Designing a nanobody against the chaperone NapD

The site considered here, on NapD from Azospirillaceae, poses a problem of mixed chemistry. Its strands carry greasy leucine, valine and phenylalanine side chains close to glutamates, with glycine- and proline-containing loops alongside. A binder has to cover the nonpolar surface while leaving the acids with water or a polar partner.

Target sequence: MTAPPTRPDTAAGELHIASLLVQVRPDREAAVRTALAAMPGTEIALQERAKMVVTLEGPDEGWIAGRMSDIQHLDGVLAALLVFHHAGPAEAGAI

Starting nanobody: QVQLVESGGGLVQAGGSLRLSCAASGFTFSRRAMHWYRQAPGKEREWVAAIGSSLGLTHYADSVKGRFTISRDNAKNTVYLQMNSLKPEDTAVYYCNVDIFGPGFGFYSYWGQGTQVTVSA

Residues are numbered sequentially along each chain, not by an antibody scheme. All structures and binding changes were computed, and none was measured at the bench.

In the starting model, the binder's CDR1 formed a salt bridge to target Glu43, CDR2 lay along target Glu14, Leu15 and Glu57, and CDR3 set three phenylalanines against the target. Each trial was built on the current lead and compared with it, beginning with this design. Swaps always refer to the binder.

1. G102S+F107S lowered predicted affinity sharply. In CDR3, Gly102 had only grazed target Leu46, while Phe107 had rested on target Phe84 and Ile95. The variant could not be placed reliably, so its contacts were unknown. Serine offers little to nonpolar partners, but either swap could have been responsible.

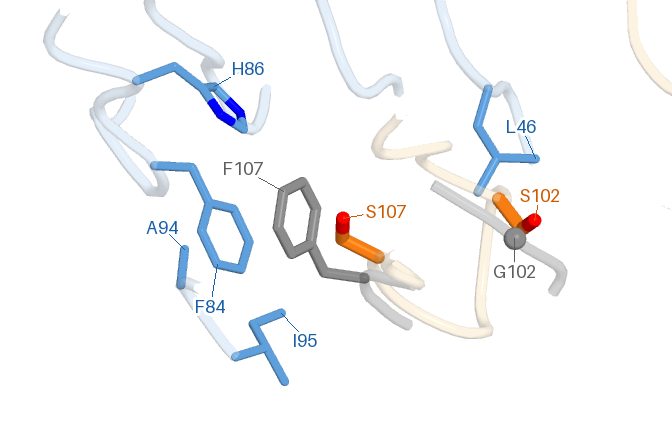
G102S+F107S overlaid on the earlier pose near target Leu46, Phe84 and Ile95, with old side chains gray, new ones orange and target residues blue. In every panel, a dashed line is a polar contact in that particular model; a bond that most other predictions lack is treated as absent in the text.

2. L57G+F107D was expected to be a much weaker binder, and its position on the target was uncertain. Leu57 in CDR2 had covered target Leu15, Gly58 and Pro59. Glycine removed that side chain, while aspartate put a charge where Phe107 had met nonpolar residues. Both were plausible costs.

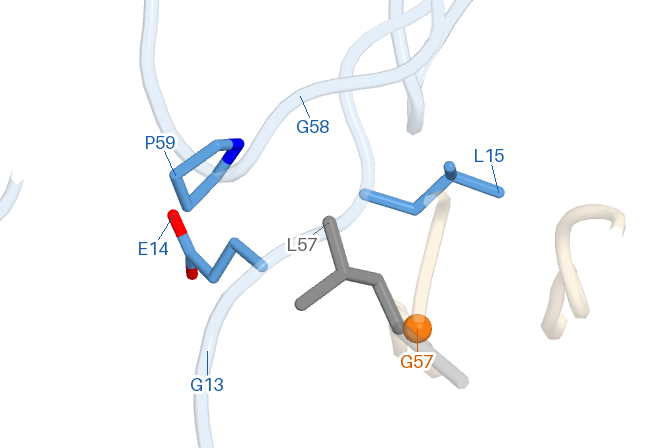
L57G overlaid on the earlier pose near target Leu15, Gly58 and Pro59.

3. With L57Y, predicted affinity was far lower. No dependable complex emerged, but this single swap showed that position 57 was sensitive. Tyrosine's longer, rigid, hydroxyl-tipped side chain probably suited the patch around target Leu15 and Pro59 less well than leucine did.

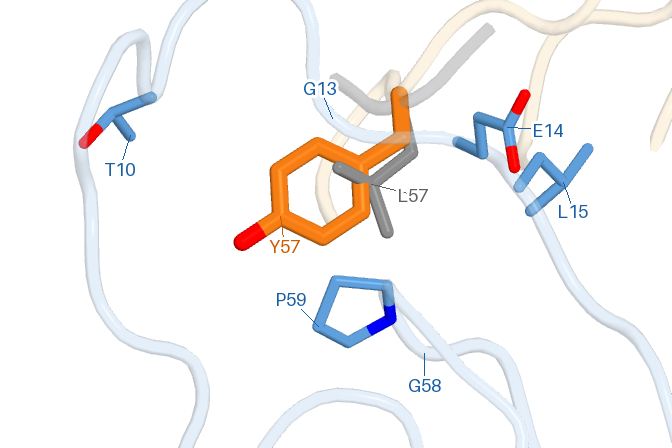
L57Y overlaid on the earlier pose near target Leu15, Gly58 and Pro59.

4. G52W gave a much weaker predicted binder with no settled binding mode. Gly52 in CDR2 had made only faint contact with target Leu15 and Glu57. A glycine with few contacts need not mark spare room: tryptophan may have crowded the interface or distorted the loop.

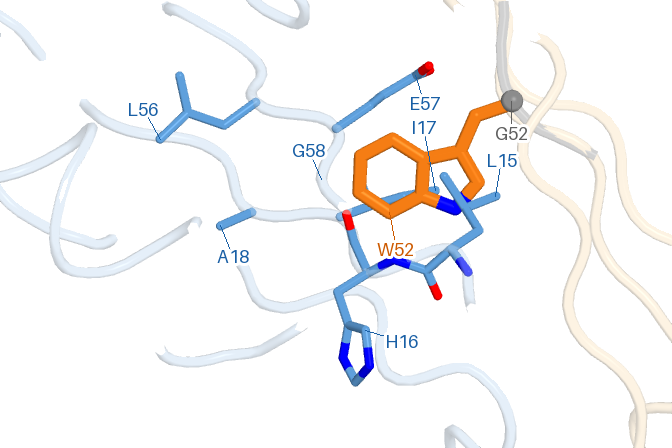
G52W overlaid on the earlier pose near target Leu15, Ile17 and Glu57.

5. R32A caused a large fall in predicted affinity and left the complex poorly defined. Arg32 in CDR1 had merely brushed target Ala45, so its contacts did not explain the loss. Its positive charge may have complemented this acidic surface, or it may have supported the binder's loops.

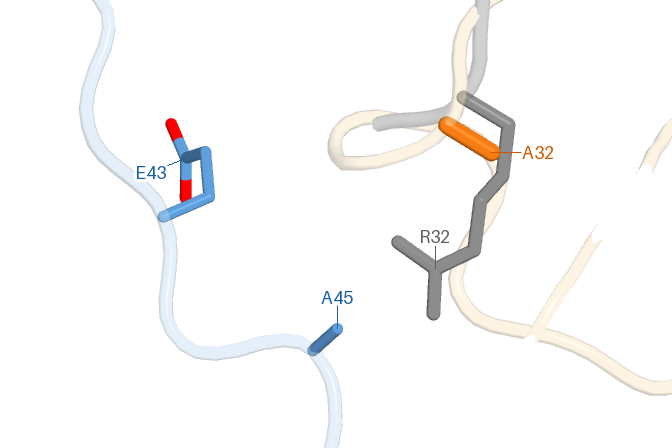
R32A with target Glu43 and Ala45.

6. L57F+F101Y was expected to be a weaker binder. Phe57 kept leucine's partners and added target Ala11. In CDR3, Tyr101 retained contact with target Ser19 and Val53, hydrogen-bonded to Ser19 and reached Ile95. Elsewhere, binder Tyr37 bonded to the backbone of target Ala90 and binder Phe107 met target Gly93, but binder Phe105 lost target Leu21. That loss may have mattered; added contacts did not guarantee a better fit.

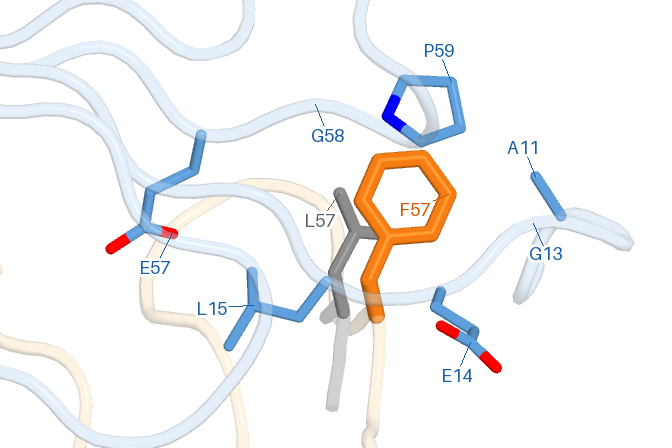
L57F with target Ala11, Leu15, Gly58 and Pro59.

7. For A50E+G102A, predicted affinity was much lower, and no trustworthy arrangement was found. Ala50 in CDR2 had lightly touched target Leu15. Glutamate brought bulk and negative charge toward that nonpolar residue, while alanine at 102 may have restricted the CDR3 backbone.

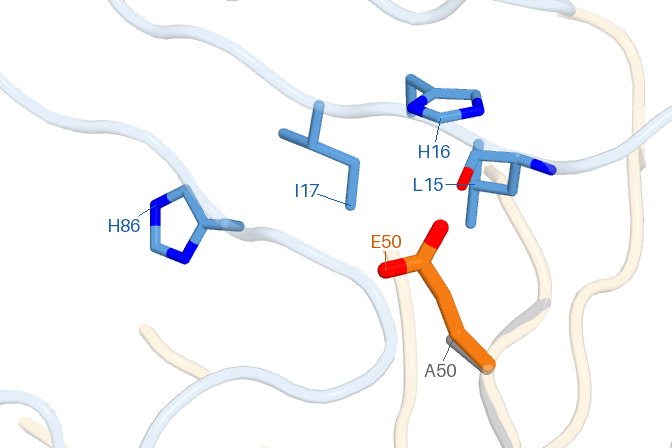
A50E overlaid on the earlier pose near target Leu15, His16 and Ile17.

8. G52D+S54P weakened predicted binding greatly, leaving the docking unresolved. Ser54 in CDR2 had hydrogen-bonded to target Glu57 through both its backbone and its side chain. Proline has neither an amide hydrogen nor a hydroxyl to donate, and aspartate at 52 could have repelled the same glutamate.

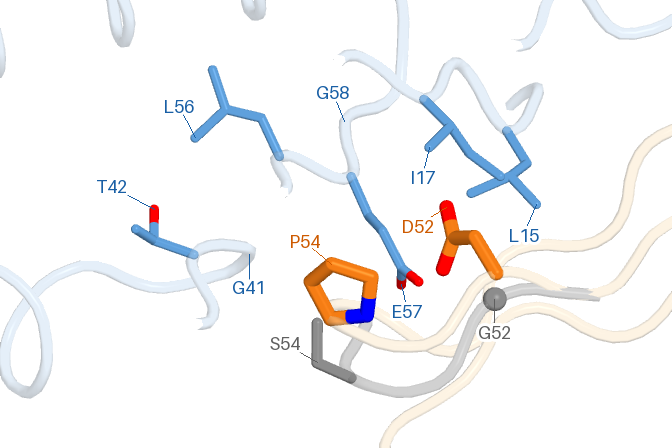
G52D+S54P overlaid on the earlier pose near target Leu15, Gly41 and Glu57.

9. I51L+G102T was expected to bind far more weakly and could not be positioned with confidence. Ile51 in CDR2 had been in marginal contact with target Leu15. Serine, alanine and threonine at 102 had now all accompanied large losses, suggesting that the loop needed glycine's flexibility, though none was tested alone.

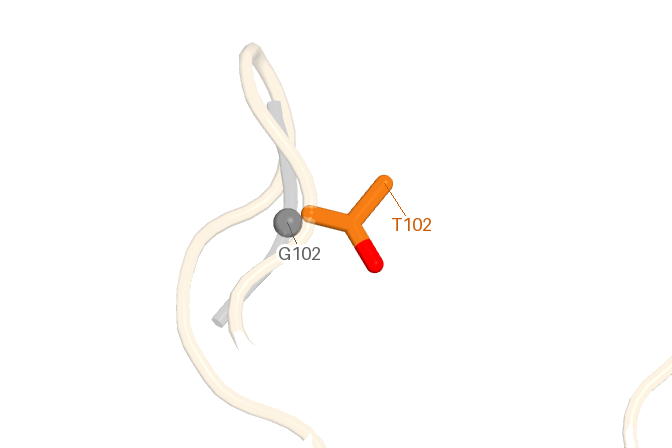
G102T overlaid on the earlier pose, with no target residue close enough to draw.

10. S54L+F107L raised predicted affinity and became the current lead. Leu54 gave up serine's side-chain hydrogen bond to target Glu57 but kept the backbone one, and it spread over target Gly41, Thr42, Glu43 and Glu57. Even glutamates offer methylene groups for nonpolar contact. Leu107 held target Phe84 but lost Ile95, and the backbone bond from binder Gly104 to target Glu48 disappeared. The wider coverage at 54 was a likely source of the gain, although the swaps were not separated.

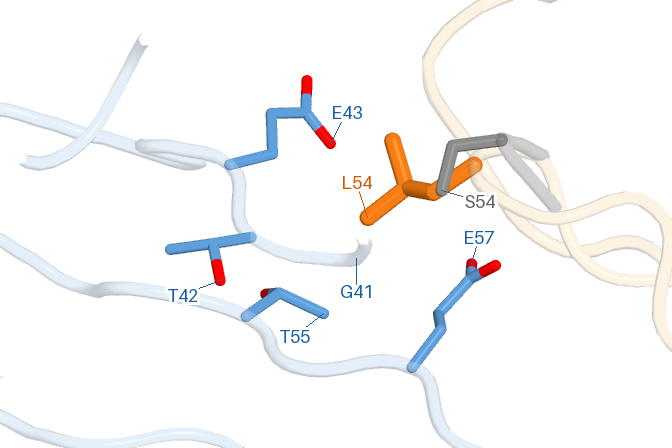
S54L with target Gly41, Thr42, Glu43 and Glu57.

11. G52K+T58H brought a steep drop in predicted affinity, with no credible complex. Thr58 in CDR2 had formed a backbone-to-backbone hydrogen bond with target Leu15, which histidine could in principle keep. Aromatic, acidic and basic residues at 52 had all appeared in much weaker predicted binders, pointing more to space or backbone shape than to charge.

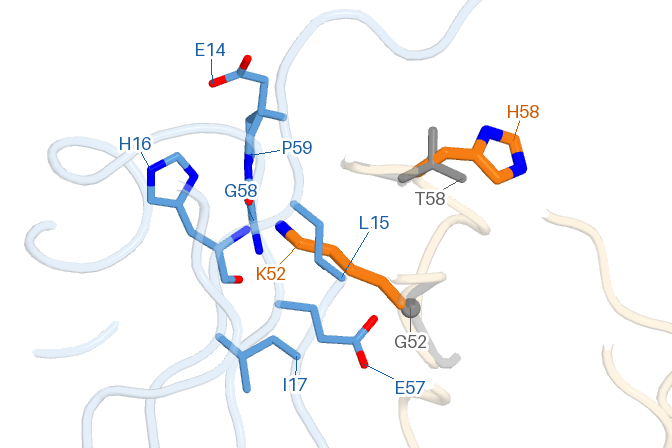
G52K+T58H overlaid on the earlier pose near target Glu14, Leu15 and Glu57.

12. R31K+I51V was expected to be a stronger binder and took over as the current lead. Lys31 in CDR1 lay against target Glu43 and formed a salt bridge with it, as arginine had. Val51, like isoleucine, only skimmed target Leu15. These conservative swaps preserved charge and beta-branching, and the unchanged contacts left the gain unexplained.

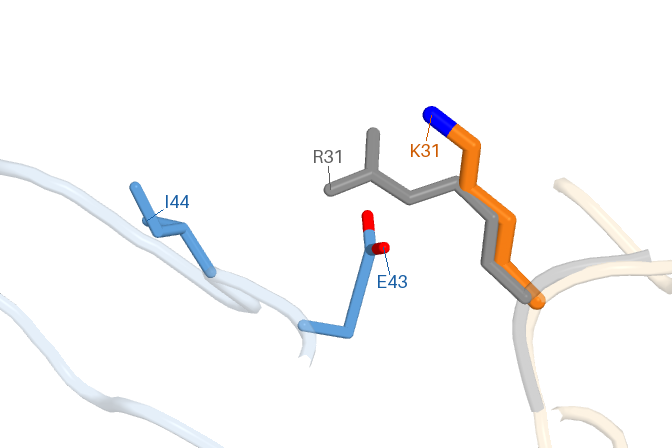
R31K with target Glu43 and Ile44.

13. Predicted affinity was lower with S53G+F101P. Gly53 in CDR2 kept the backbone hydrogen bond to target Glu57 but lacked the hydroxyl that had made a second. Pro101 stayed on target Val53 and traded Ser19 for Ala45. The salt bridge to target Glu43 passed from binder Lys31 to Arg32. The missing hydroxyl or the smaller ring could have accounted for the decline.

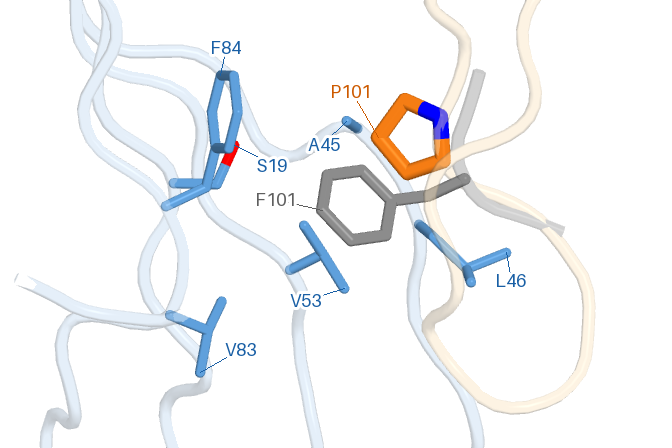
F101P with target Ser19, Ala45 and Val53.

14. G106R gave higher predicted affinity and became the current lead. Neither glycine nor arginine at this CDR3 position touched the target consistently, yet binder Phe101 gained target Leu46 and binder Phe105 gained target Met52. The effect therefore seemed indirect: arginine may have steadied the loop or added favorable charge near an acidic surface.

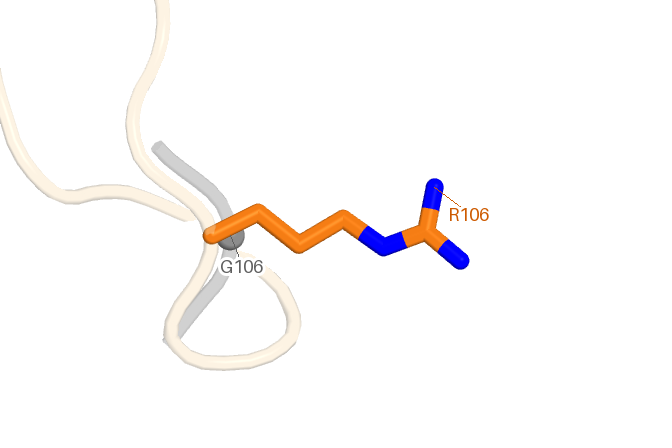
G106R, with no target residue close enough to draw.

15. L54G+L57Y was expected to be a far weaker binder, and its placement was unreliable. Glycine removed the side chain that had covered target Gly41 through Glu43. Tyrosine at 57 had already caused a large predicted loss alone, so this trial said little about position 54.

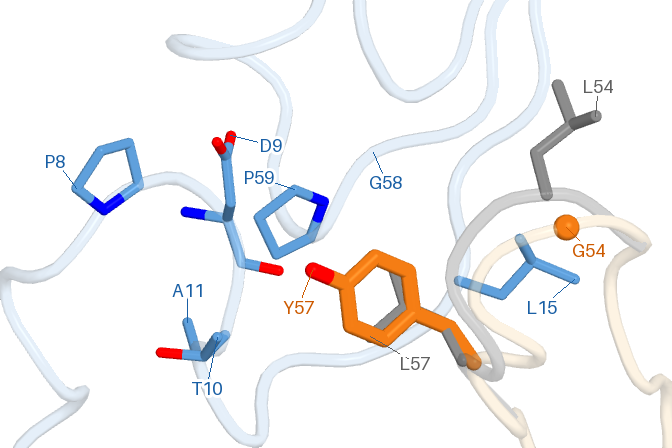
L54G+L57Y overlaid on the earlier pose near target Ala11, Leu15 and Pro59.

16. S53Y+F105W cut predicted affinity severely and yielded no convincing complex. Ser53 had bonded to target Glu57, while Phe105 had nestled among target Leu21, Leu46, Glu48, Lys51, Met52 and Val53. Both replacements were larger, and either could have overfilled a close-fitting site.

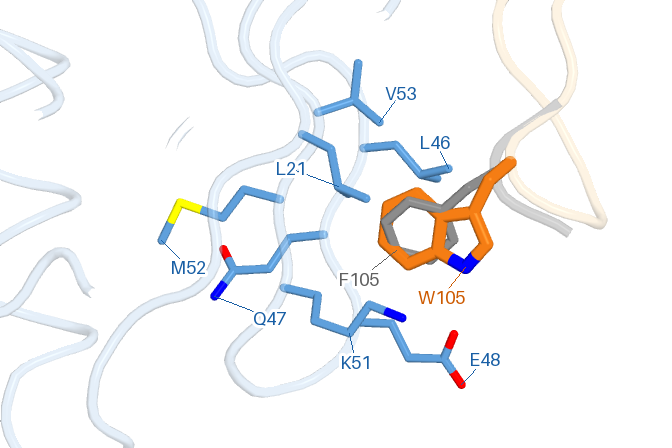
F105W overlaid on the earlier pose near target Leu21, Leu46, Lys51 and Val53.

17. With L54Y+F105N, predicted binding was much weaker and the orientation uncertain. Tyrosine may have fitted poorly where Leu54 had lain beside target Glu57, and small, polar asparagine would have covered little of the greasy surface under Phe105. Their effects could not be separated.

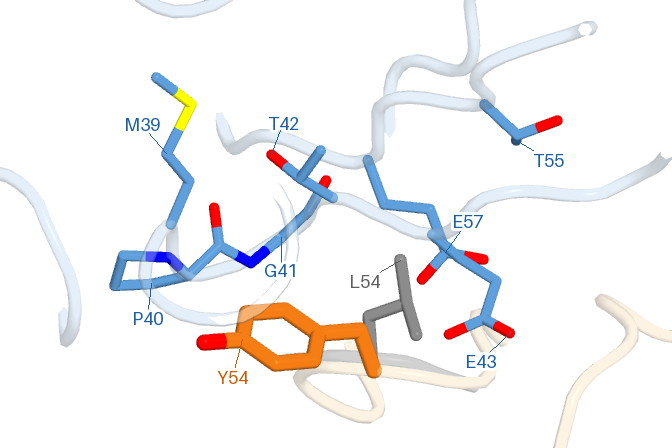
L54Y overlaid on the earlier pose near target Gly41, Glu43 and Glu57.

The best design came from trial 14 and carried R31K+I51V+S54L+G106R+F107L. It was expected to be a much stronger binder than the starting nanobody, although its modelled interface was only moderately certain.

Final nanobody: QVQLVESGGGLVQAGGSLRLSCAASGFTFSKRAMHWYRQAPGKEREWVAAVGSLLGLTHYADSVKGRFTISRDNAKNTVYLQMNSLKPEDTAVYYCNVDIFGPGFRLYSYWGQGTQVTVSA

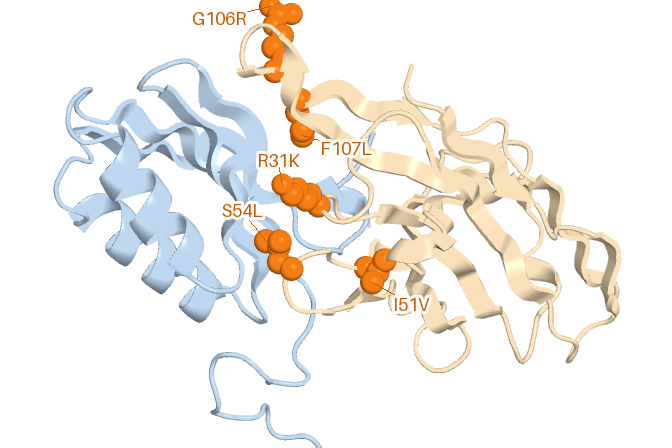
The final complex, with the target pale blue, the binder pale orange and side chains that differ from the start as orange spheres.

For this target, the predictions favored nonpolar cover anchored by a few polar bonds. In CDR3, that meant phenylalanines at 101 and 105 over target Leu46 and Val53, and a nonpolar residue at 107 against target Phe84, where leucine sufficed. In CDR2, it meant leucine at 54 along target Gly41 to Glu43, at 55 against Pro40, Gly41 and Trp63, and at 57 over Leu15 and Pro59. Framework Trp47 covered target Gly88 and Pro89.

The favored polar anchors were a positive residue at 31 for target Glu43, Ser53 and the backbone of 54 for target Glu57, and Thr58 and His59 for the target's Glu14 and Leu15 segment. The predictions also favored arginine at 32 and 106, despite little direct contact. They argued against tryptophan at 52, tyrosine at 57 and alanine at 32, each tested alone. Less certainly, because the swaps were paired, they discouraged other replacements of Gly52, Gly102, Ser53, Leu57, Phe101 or Phe105, and polar residues at 107.